# Fitting a nanobody to a PadR-family protein

A surface that sets acidic side chains beside hydrophobic helical faces poses two chemical problems. Its carboxylates need polar partners to replace the water they lose, while its nonpolar patches need side chains of complementary shape. The target here is such a case, a PadR N-terminal domain-containing transcription regulator from Verrucomicrobiota, possibly represented by a single domain.

Target sequence: MKVPSPTEFDLLSALGMREVSGRDLAKRYEEETGKSMSYGTLYTAMRRLKDGGWVTARDDEDGDRRVRYFKLSGAGATALPKLIKLQSDFALGEVVV

Starting nanobody: QVQLVESGGGLVQAGGSLRLSCAASGITFRLYAMAWYRQDPGKQRALVARISSYGVTTYDDSVKGRFTISRDNAKNTVHLQMNSLKPEDTAVYYCNAALGYFTEGYWGQGTQVTVSS

Modelled complex:
């Protein structure tokens, strides 16, 4: 599994545990970071996360409009809590000499 | 050991104000989104206000313009300023610390807010 970039990690954090539409994911990203994200940038980052094994995507087939949904993959759901804990532990500071 | 300790709850008349505080220890506070949830008897906890690790705030529609969430990363505290209180604001209020949109995280013991008519 490929290590997420900082932007990809923020998107994984905004995704959480449930399936989320691309529109709602972009909104969550803004709510977390204060930064806007275009659909083009979102799609590119989520495709990289999918190719890296972190997420799955599906399209809504039964509506008048097409909506893309994302969720953590099984492997992503297992790995992400470990990465979050590692980042939290690492950010606690440097090893005391 | 992580601890979240709420304070500032109590009894107040409608139209009054309260300031809730939550002191956190045992986490790298600046990395956590901090939130206040309320719980009514027999119901699930509901988000009232949230402040991200980036400092971005969000509010439930029912409290917008009346409540203000803030954080002090130097003191590891989060506050909820509750103005123009209404009887329907009566609930137990819980402090929460979580990474991103994951709901698993740390919870305080709760503080009762009671607004009398």
């Amino acid at each position: 599994m490929k290590v997420p970039s900082p932007t990809e990690f923020d998107l994984l954090s905004a995704l959480g545990m449930r399936e989320v539409s691309g529109r709602d994911l972009a909104k969550r990203y803004e709510e977390e970071t204060g930064k806007s994200m275009s659909y083009g940038t979102l799609y590119t980052a989520m495709r990289r996360l999918k190719d890296g094994g972190w997420v799955t995507a599906r399209d809504d087939e039964d509506g008048d409009r097409r909506v893309r949904y994302f969720k953590l993959s099984g492997a992503g759901a297992t790995a992400l809590p470990k990465l979050i804990k590692l980042q939290s532990d690492f950010a606690l500071g440097e090893v005391v000499v | 050991q992580v601890q979240l300790v709420e304070s500032g709850g109590g009894l107040v008349q409608a139209g009054g104000s309260l300031r809730l505080s939550c002191a956190a220890s045992g986490i790298t506070f600046r990395l956590y989104a901090m939130a206040w949830y309320r719980q009514d008897p027999g119901k699930q906890r509901a988000l009232v206000a949230r402040i991200s690790s980036y400092g971005v705030t969000t509010y439930d529609d029912s409290v917008k313009g009346r409540f203000t969430i803030s954080r002090d990363n130097a003191k590891n505290t989060v506050h909820l300023q509750m103005n123009s209180l209404k009887p329907e604001d009566t609930a137990v209020y819980y402090c929460n610390a979580a990474l991103g949109y994951f709901t698993e995280g740390y919870w305080g013991q709760g503080t009762q807010v009671t607004v009398s008519s």

All structures and binding effects here are computed rather than measured. Numbering runs sequentially along each chain, without an antibody scheme.

Initially, the nanobody's CDR2 meets the acidic residues: R50 and S52 engage target E32, and Y54 hydrogen-bonds to target D10. In CDR3, L99 and F102 cover nonpolar surface, with Y101 between them. Each candidate is built from and compared with the template, the best design so far.

## 1. S52N and V56S

The predicted effect of S52N with V56S is much weaker binding. In CDR2, S52 hydrogen-bonds to the backbone of target E32, while V56 grazes the target from E30 to G34. The candidate has no reliable pose. Asparagine may be too long for serine's bond, but the two edits cannot be separated.

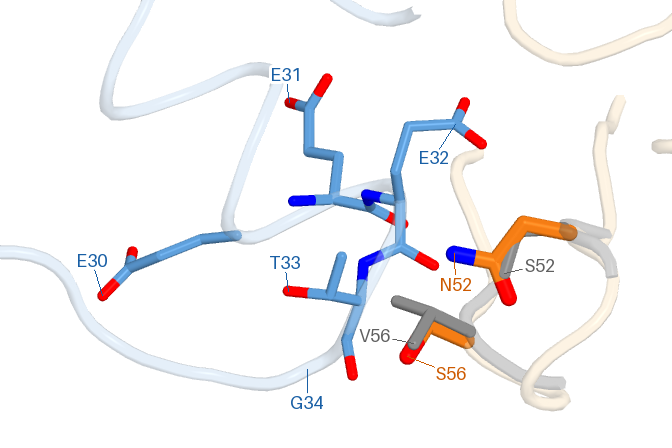
S52N and V56S overlaid on the template's pose near target E30 to G34, with old side chains gray, new ones orange and target residues blue. Throughout, dashed lines are the polar contacts of just the one model drawn; some don't hold up in repeat predictions, and the text doesn't count them.

## 2. Y32D

For the binder in complex with the target, Y32D is predicted to reduce affinity. This CDR1 tyrosine has no steady target contact, yet aspartate leaves the pose uncertain. Contacts do not explain the loss.

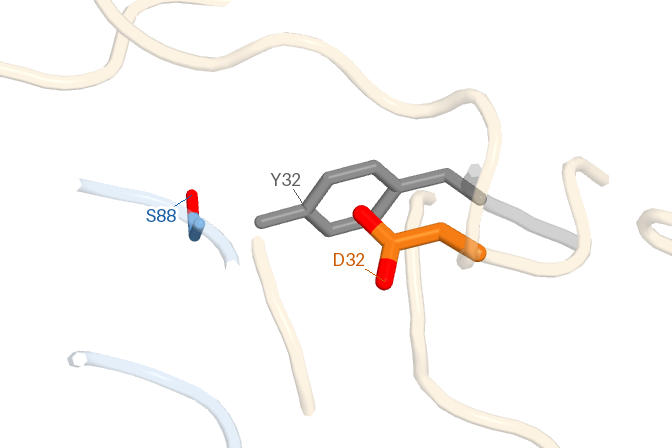
Y32D near target S88.

## 3. Y54R

The takeaway for Y54R is that predicted binding holds steady. Arginine turns the hydrogen bond to target D10 into a salt bridge and still rests on T33, but stops packing against E32. The exchange appears even, and the template keeps tyrosine.

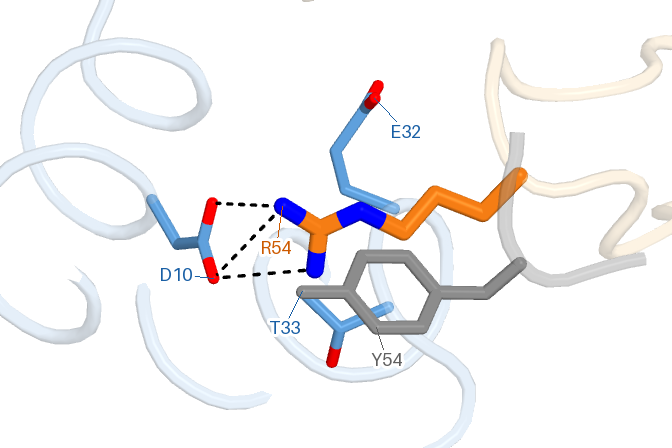
Y54R with target D10, E32 and T33.

## 4. L31I

Checked in silico, L31I looks neutral. In CDR1, leucine brushes target Q87 and S88, whereas isoleucine settles against S88. The edit is not retained.

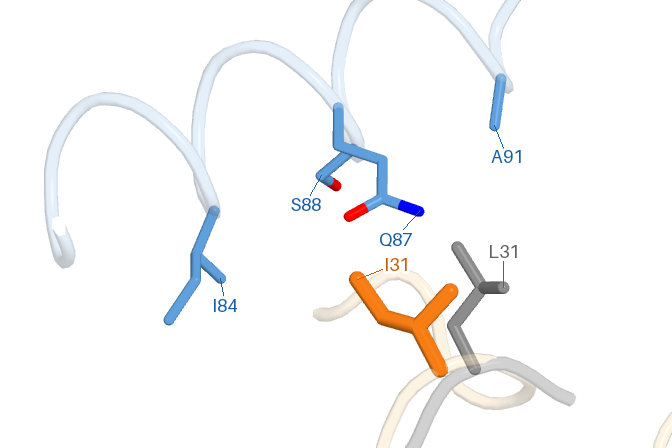
L31I with target I84, Q87, S88 and A91.

## 5. R50L, Y54F and T58V

Together, R50L, Y54F and T58V make the modelled binder bind worse. No dependable pose emerges. These CDR2 edits remove the groups that form a salt bridge with target E32 and a hydrogen bond with D10, a plausible cost against an acidic surface. Binder T58 has no steady contact to lose.

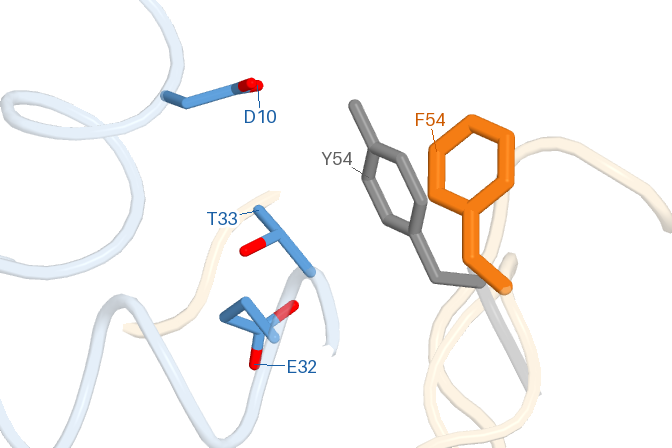
Y54F overlaid on the template's pose beside target D10, E32 and T33.

## 6. I27F and T103F

The candidate with I27F and T103F is predicted to preserve affinity. Neither position, in CDR1 and CDR3 respectively, touches the target consistently before or after. The rings find no partner, and the template stands.

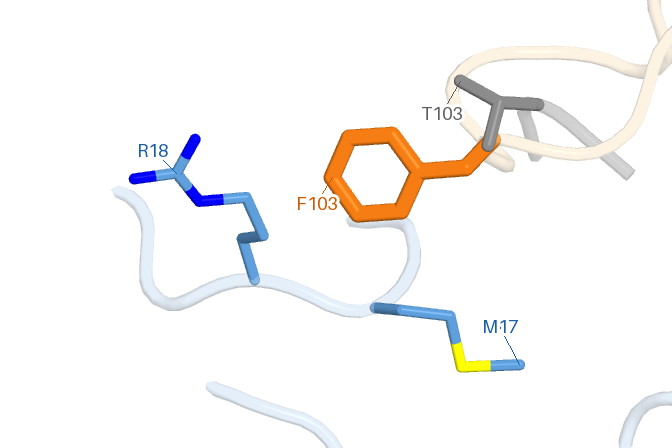
T103F near target M17 and R18.

## 7. Y54R, V56I and F102D

Y54R, V56I and F102D are expected to weaken binding. The pose becomes uncertain. Since Y54R alone is tolerated and V56I is conservative, suspicion falls on F102D, which puts a charge where a ring covers target G16, M17, L72, L80 and I84.

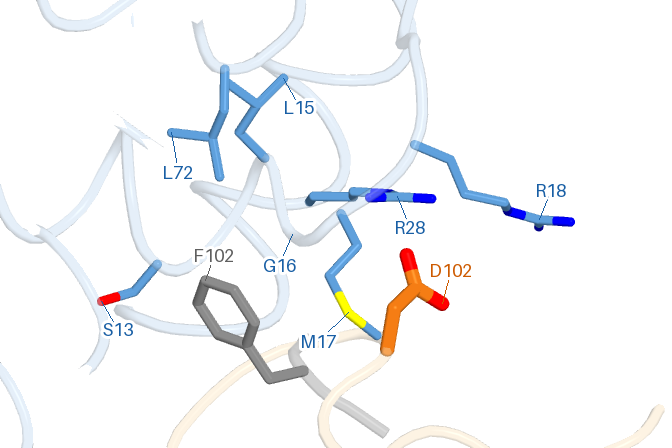
F102D overlaid on the template's pose near target G16, M17 and L72.

## 8. L99M and G100I

In the modelled complex, L99M with G100I enhances affinity. Methionine keeps leucine's contact with target I84, and isoleucine only skims E32. Binder Y101 moves its backbone hydrogen bond from target S13 to M17, suggesting that CDR3 reseats, though neither edit can be credited alone. This candidate becomes the template.

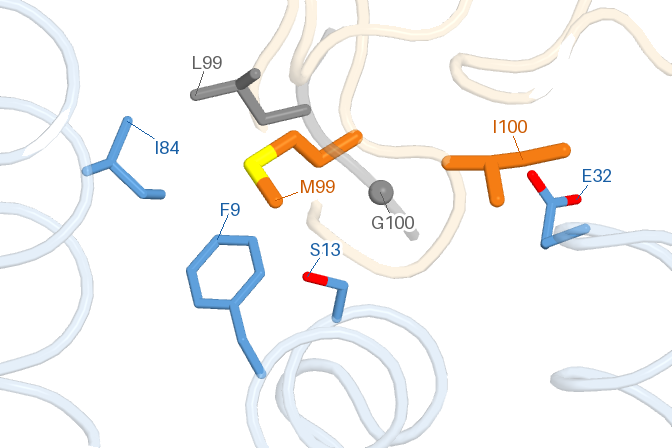
L99M and G100I with target F9, S13, E32 and I84.

## 9. R30H and S52D

For R30H with S52D, predicted binding deteriorates sharply. No convincing pose is found. In CDR1, R30 lies only loosely against target Q87 and A91. S52D is the likelier cause, since it replaces a hydrogen-bond donor with a negative charge beside target E32.

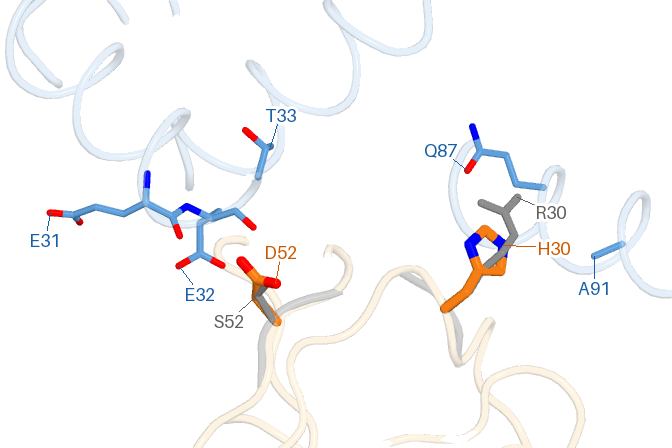
R30H and S52D overlaid on the template's pose near target E32, Q87 and A91.

## 10. L31I

Checked computationally on the present template, L31I looks like an upgrade. The side chain trades contact with target Q87 for the more hydrophobic I84. The same edit was neutral earlier, so its value apparently depends on the neighbouring CDR3. It joins the template.

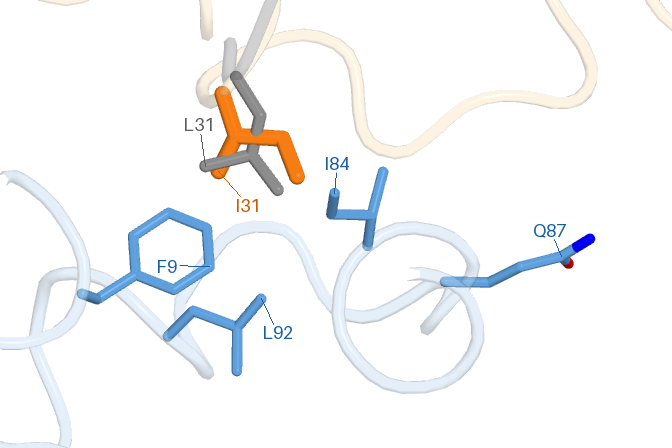
L31I with target F9, I84, Q87 and L92.

## 11. R30S, M99W and I100G

R30S, M99W and I100G make the binder bind far better in the model. Where methionine reaches only target I84, tryptophan spans F9, S13, L80 and I84 and hydrogen-bonds to Q87. A broad ring with one donor suits this nonpolar patch and its polar rim, although the edits are not tested singly.

The pose shifts, bringing binder T28 against target L92 and binder I31 against Q87 and S88. The gain comes despite R30S losing a salt bridge to target E94 and I100G loosening contact with E32. All three edits enter the template.

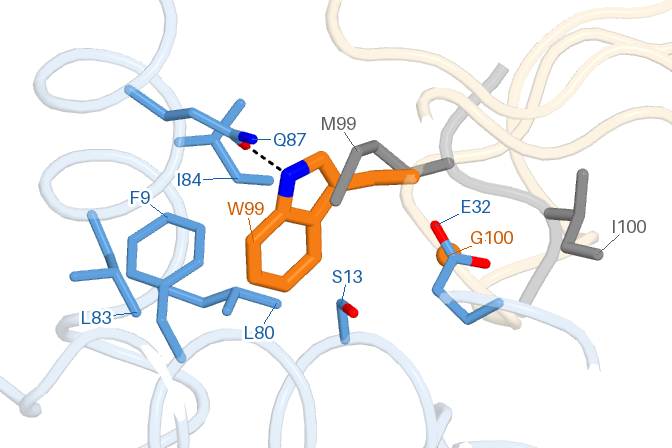
M99W and I100G with target F9, S13, E32, L80, I84 and Q87.

## 12. Y32D

The Y32D candidate is predicted to lower affinity greatly. Tyrosine hardly reaches target I84, while aspartate meets R18 and forms a salt bridge with R28, but in a different pose. Both tests of this edit unsettle the pose, so the tyrosine may support the binding loops.

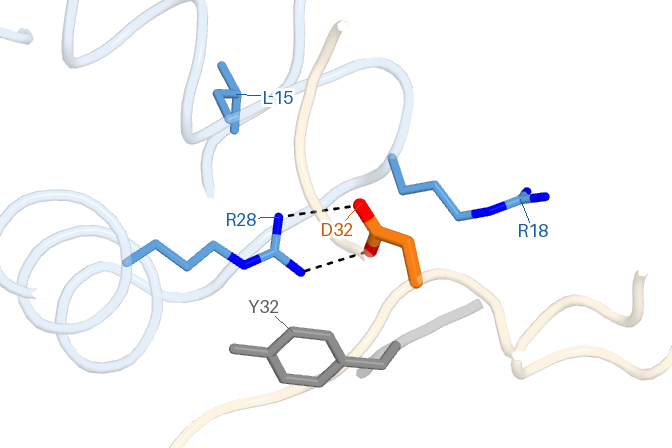
Y32D near target L15, R18 and R28, with the old binder overlaid on the new pose.

## 13. S53E, W99V and G100Y

The predicted effect of S53E, W99V and G100Y is far weaker binding. Binder S53 hydrogen-bonds to target E32, whereas glutamate brings like charge near D10 and E32, and binder R50 loses its salt bridge. Valine keeps only target S13 and I84 of tryptophan's partners. Tyrosine's packing on target S13, E31 and E32 evidently cannot compensate.

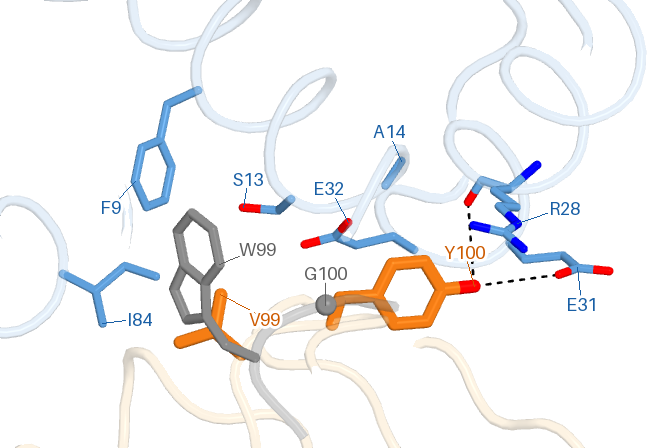
W99V and G100Y with target F9, S13, E31, E32 and I84.

## 14. I31Y

In the computed complex, I31Y strongly reduces affinity. Tyrosine keeps target Q87 but exchanges S88 for A91, and binder W99 loses its hydrogen bond to Q87. The larger ring probably disturbs the fit along this helix.

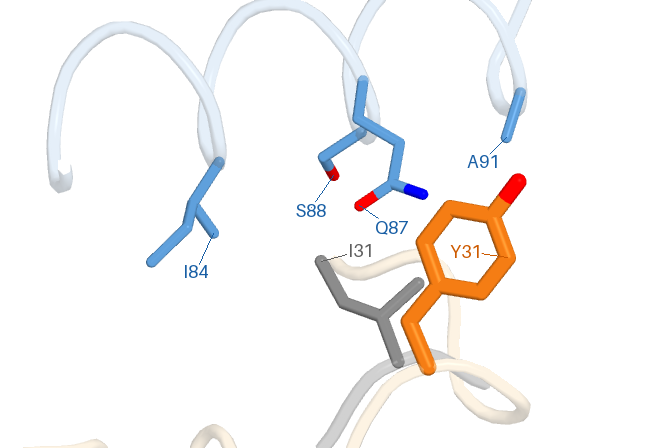
I31Y with target I84, Q87, S88 and A91.

## 15. I31T, Y54F and F102W

With I31T, Y54F and F102W, predicted binding falls steeply. Threonine retains only a glancing contact with target Q87, and phenylalanine keeps its packing but cannot hydrogen-bond to D10. W102 covers much the same surface as F102 and adds a bond to the backbone of target L12, so the other edits may bear the cost.

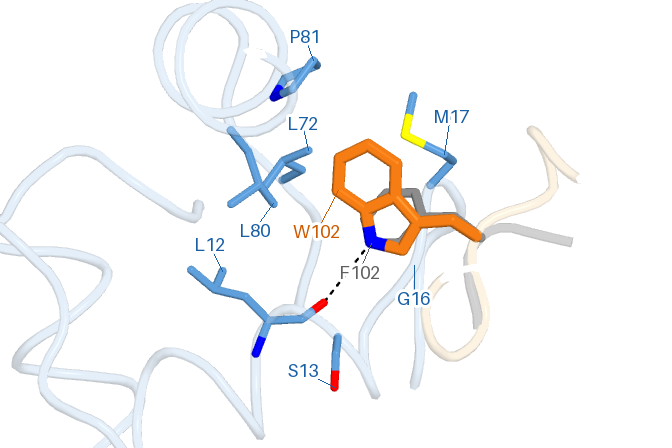
F102W with target L12, G16, M17, L72 and L80.

## 16. W99F and Y101E

In silico, W99F with Y101E looks like a major downgrade. F99 keeps tryptophan's packing partners but has no donor for target Q87. E101 retains the backbone bond to target S13, yet loses tyrosine's hydrogen bond to E31 and places negative charge near E32. Either change could matter.

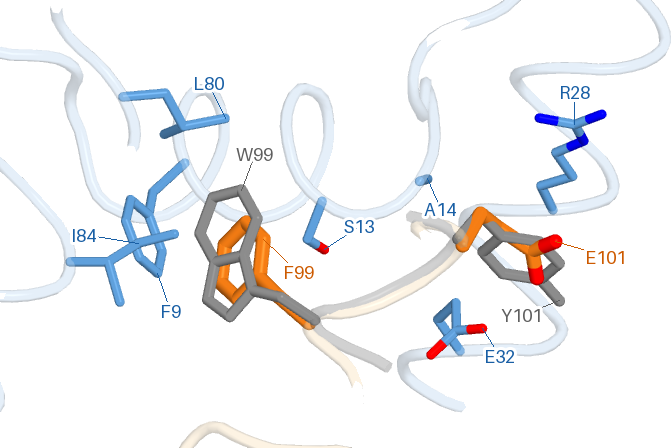
W99F and Y101E with target F9, S13, R28, E32, L80 and I84.

## 17. T58N and G100H

T58N and G100H are computed to make the binder bind much worse. Asparagine gives up threonine's packing on target E31. Histidine presses on target S13 and hydrogen-bonds to E32, but binder S53 and W99 lose their bonds to E32 and Q87. The new contacts may displace better ones.

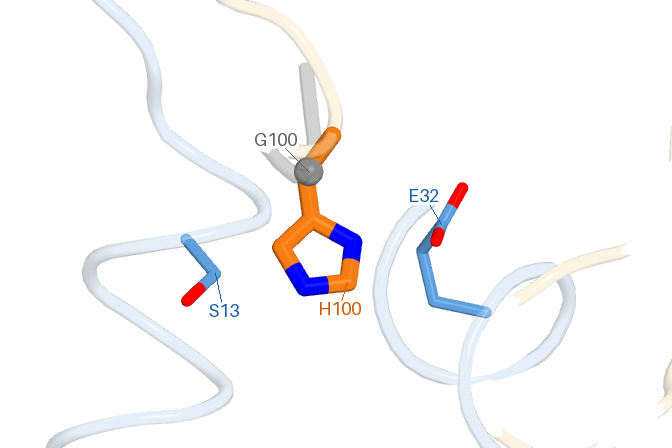
G100H with target S13 and E32.

## 18. I31W and Y54F

The candidate carrying I31W and Y54F is predicted to lower affinity substantially. Tryptophan touches target Q87 but loses S88, echoing I31Y. Phenylalanine again forfeits the bond to target D10, and binder S53 loses its bond to E32.

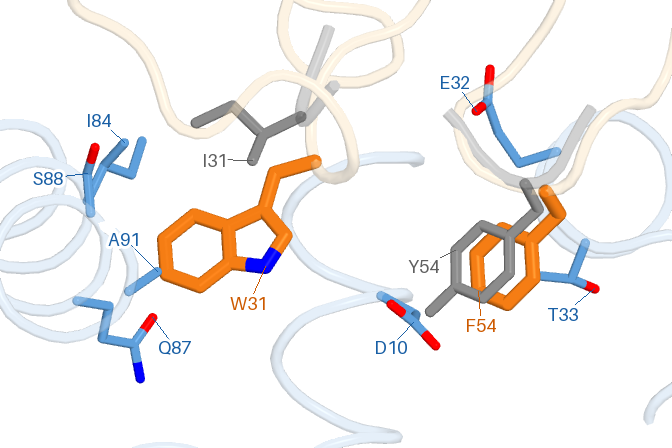
I31W and Y54F with target D10, E32, T33, Q87 and S88.

## What this target wants

The best design is candidate 11, which differs from the start by R30S, L31I and L99W. It has a confidently modelled interface and far stronger predicted binding.

Final nanobody: QVQLVESGGGLVQAGGSLRLSCAASGITFSIYAMAWYRQDPGKQRALVARISSYGVTTYDDSVKGRFTISRDNAKNTVHLQMNSLKPEDTAVYYCNAAWGYFTEGYWGQGTQVTVSS

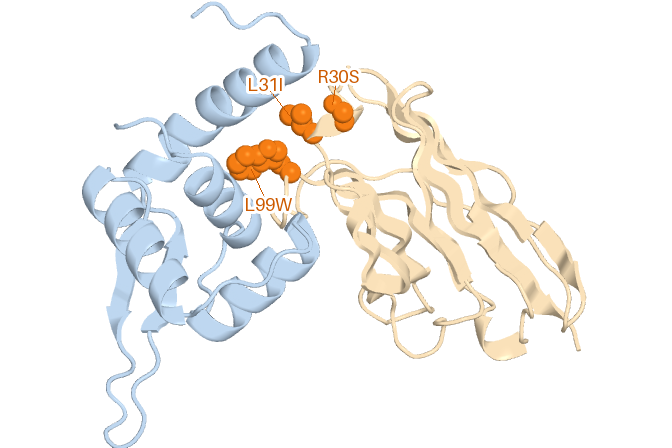
The final complex, with the target pale blue, the binder pale orange and side chains that differ from the start shown as orange spheres.

The predictions favor aromatic side chains in CDR3. W99 covers target F9, L80 and I84 while bonding to Q87, F102 covers M17, L72 and L80, and Y101 bonds to E31 and the S13 backbone. In CDR1, they favor a medium-sized aliphatic residue at 31, with T28 lying against target S88 and L92.

In CDR2, they favor hydrogen-bond donors and positive charge: R50, S52 and S53 for target E32, and tyrosine at 54 for D10, with arginine comparable on the starting design. V56 and T58 add packing around target E31.

They disfavor stripping those donors, placing large rings at binder positions 31 or 100, and introducing acids at 32, 52, 53, 101 or 102. Of these warnings, only Y32D and I31Y rest on single edits; the others are inferred from combinations.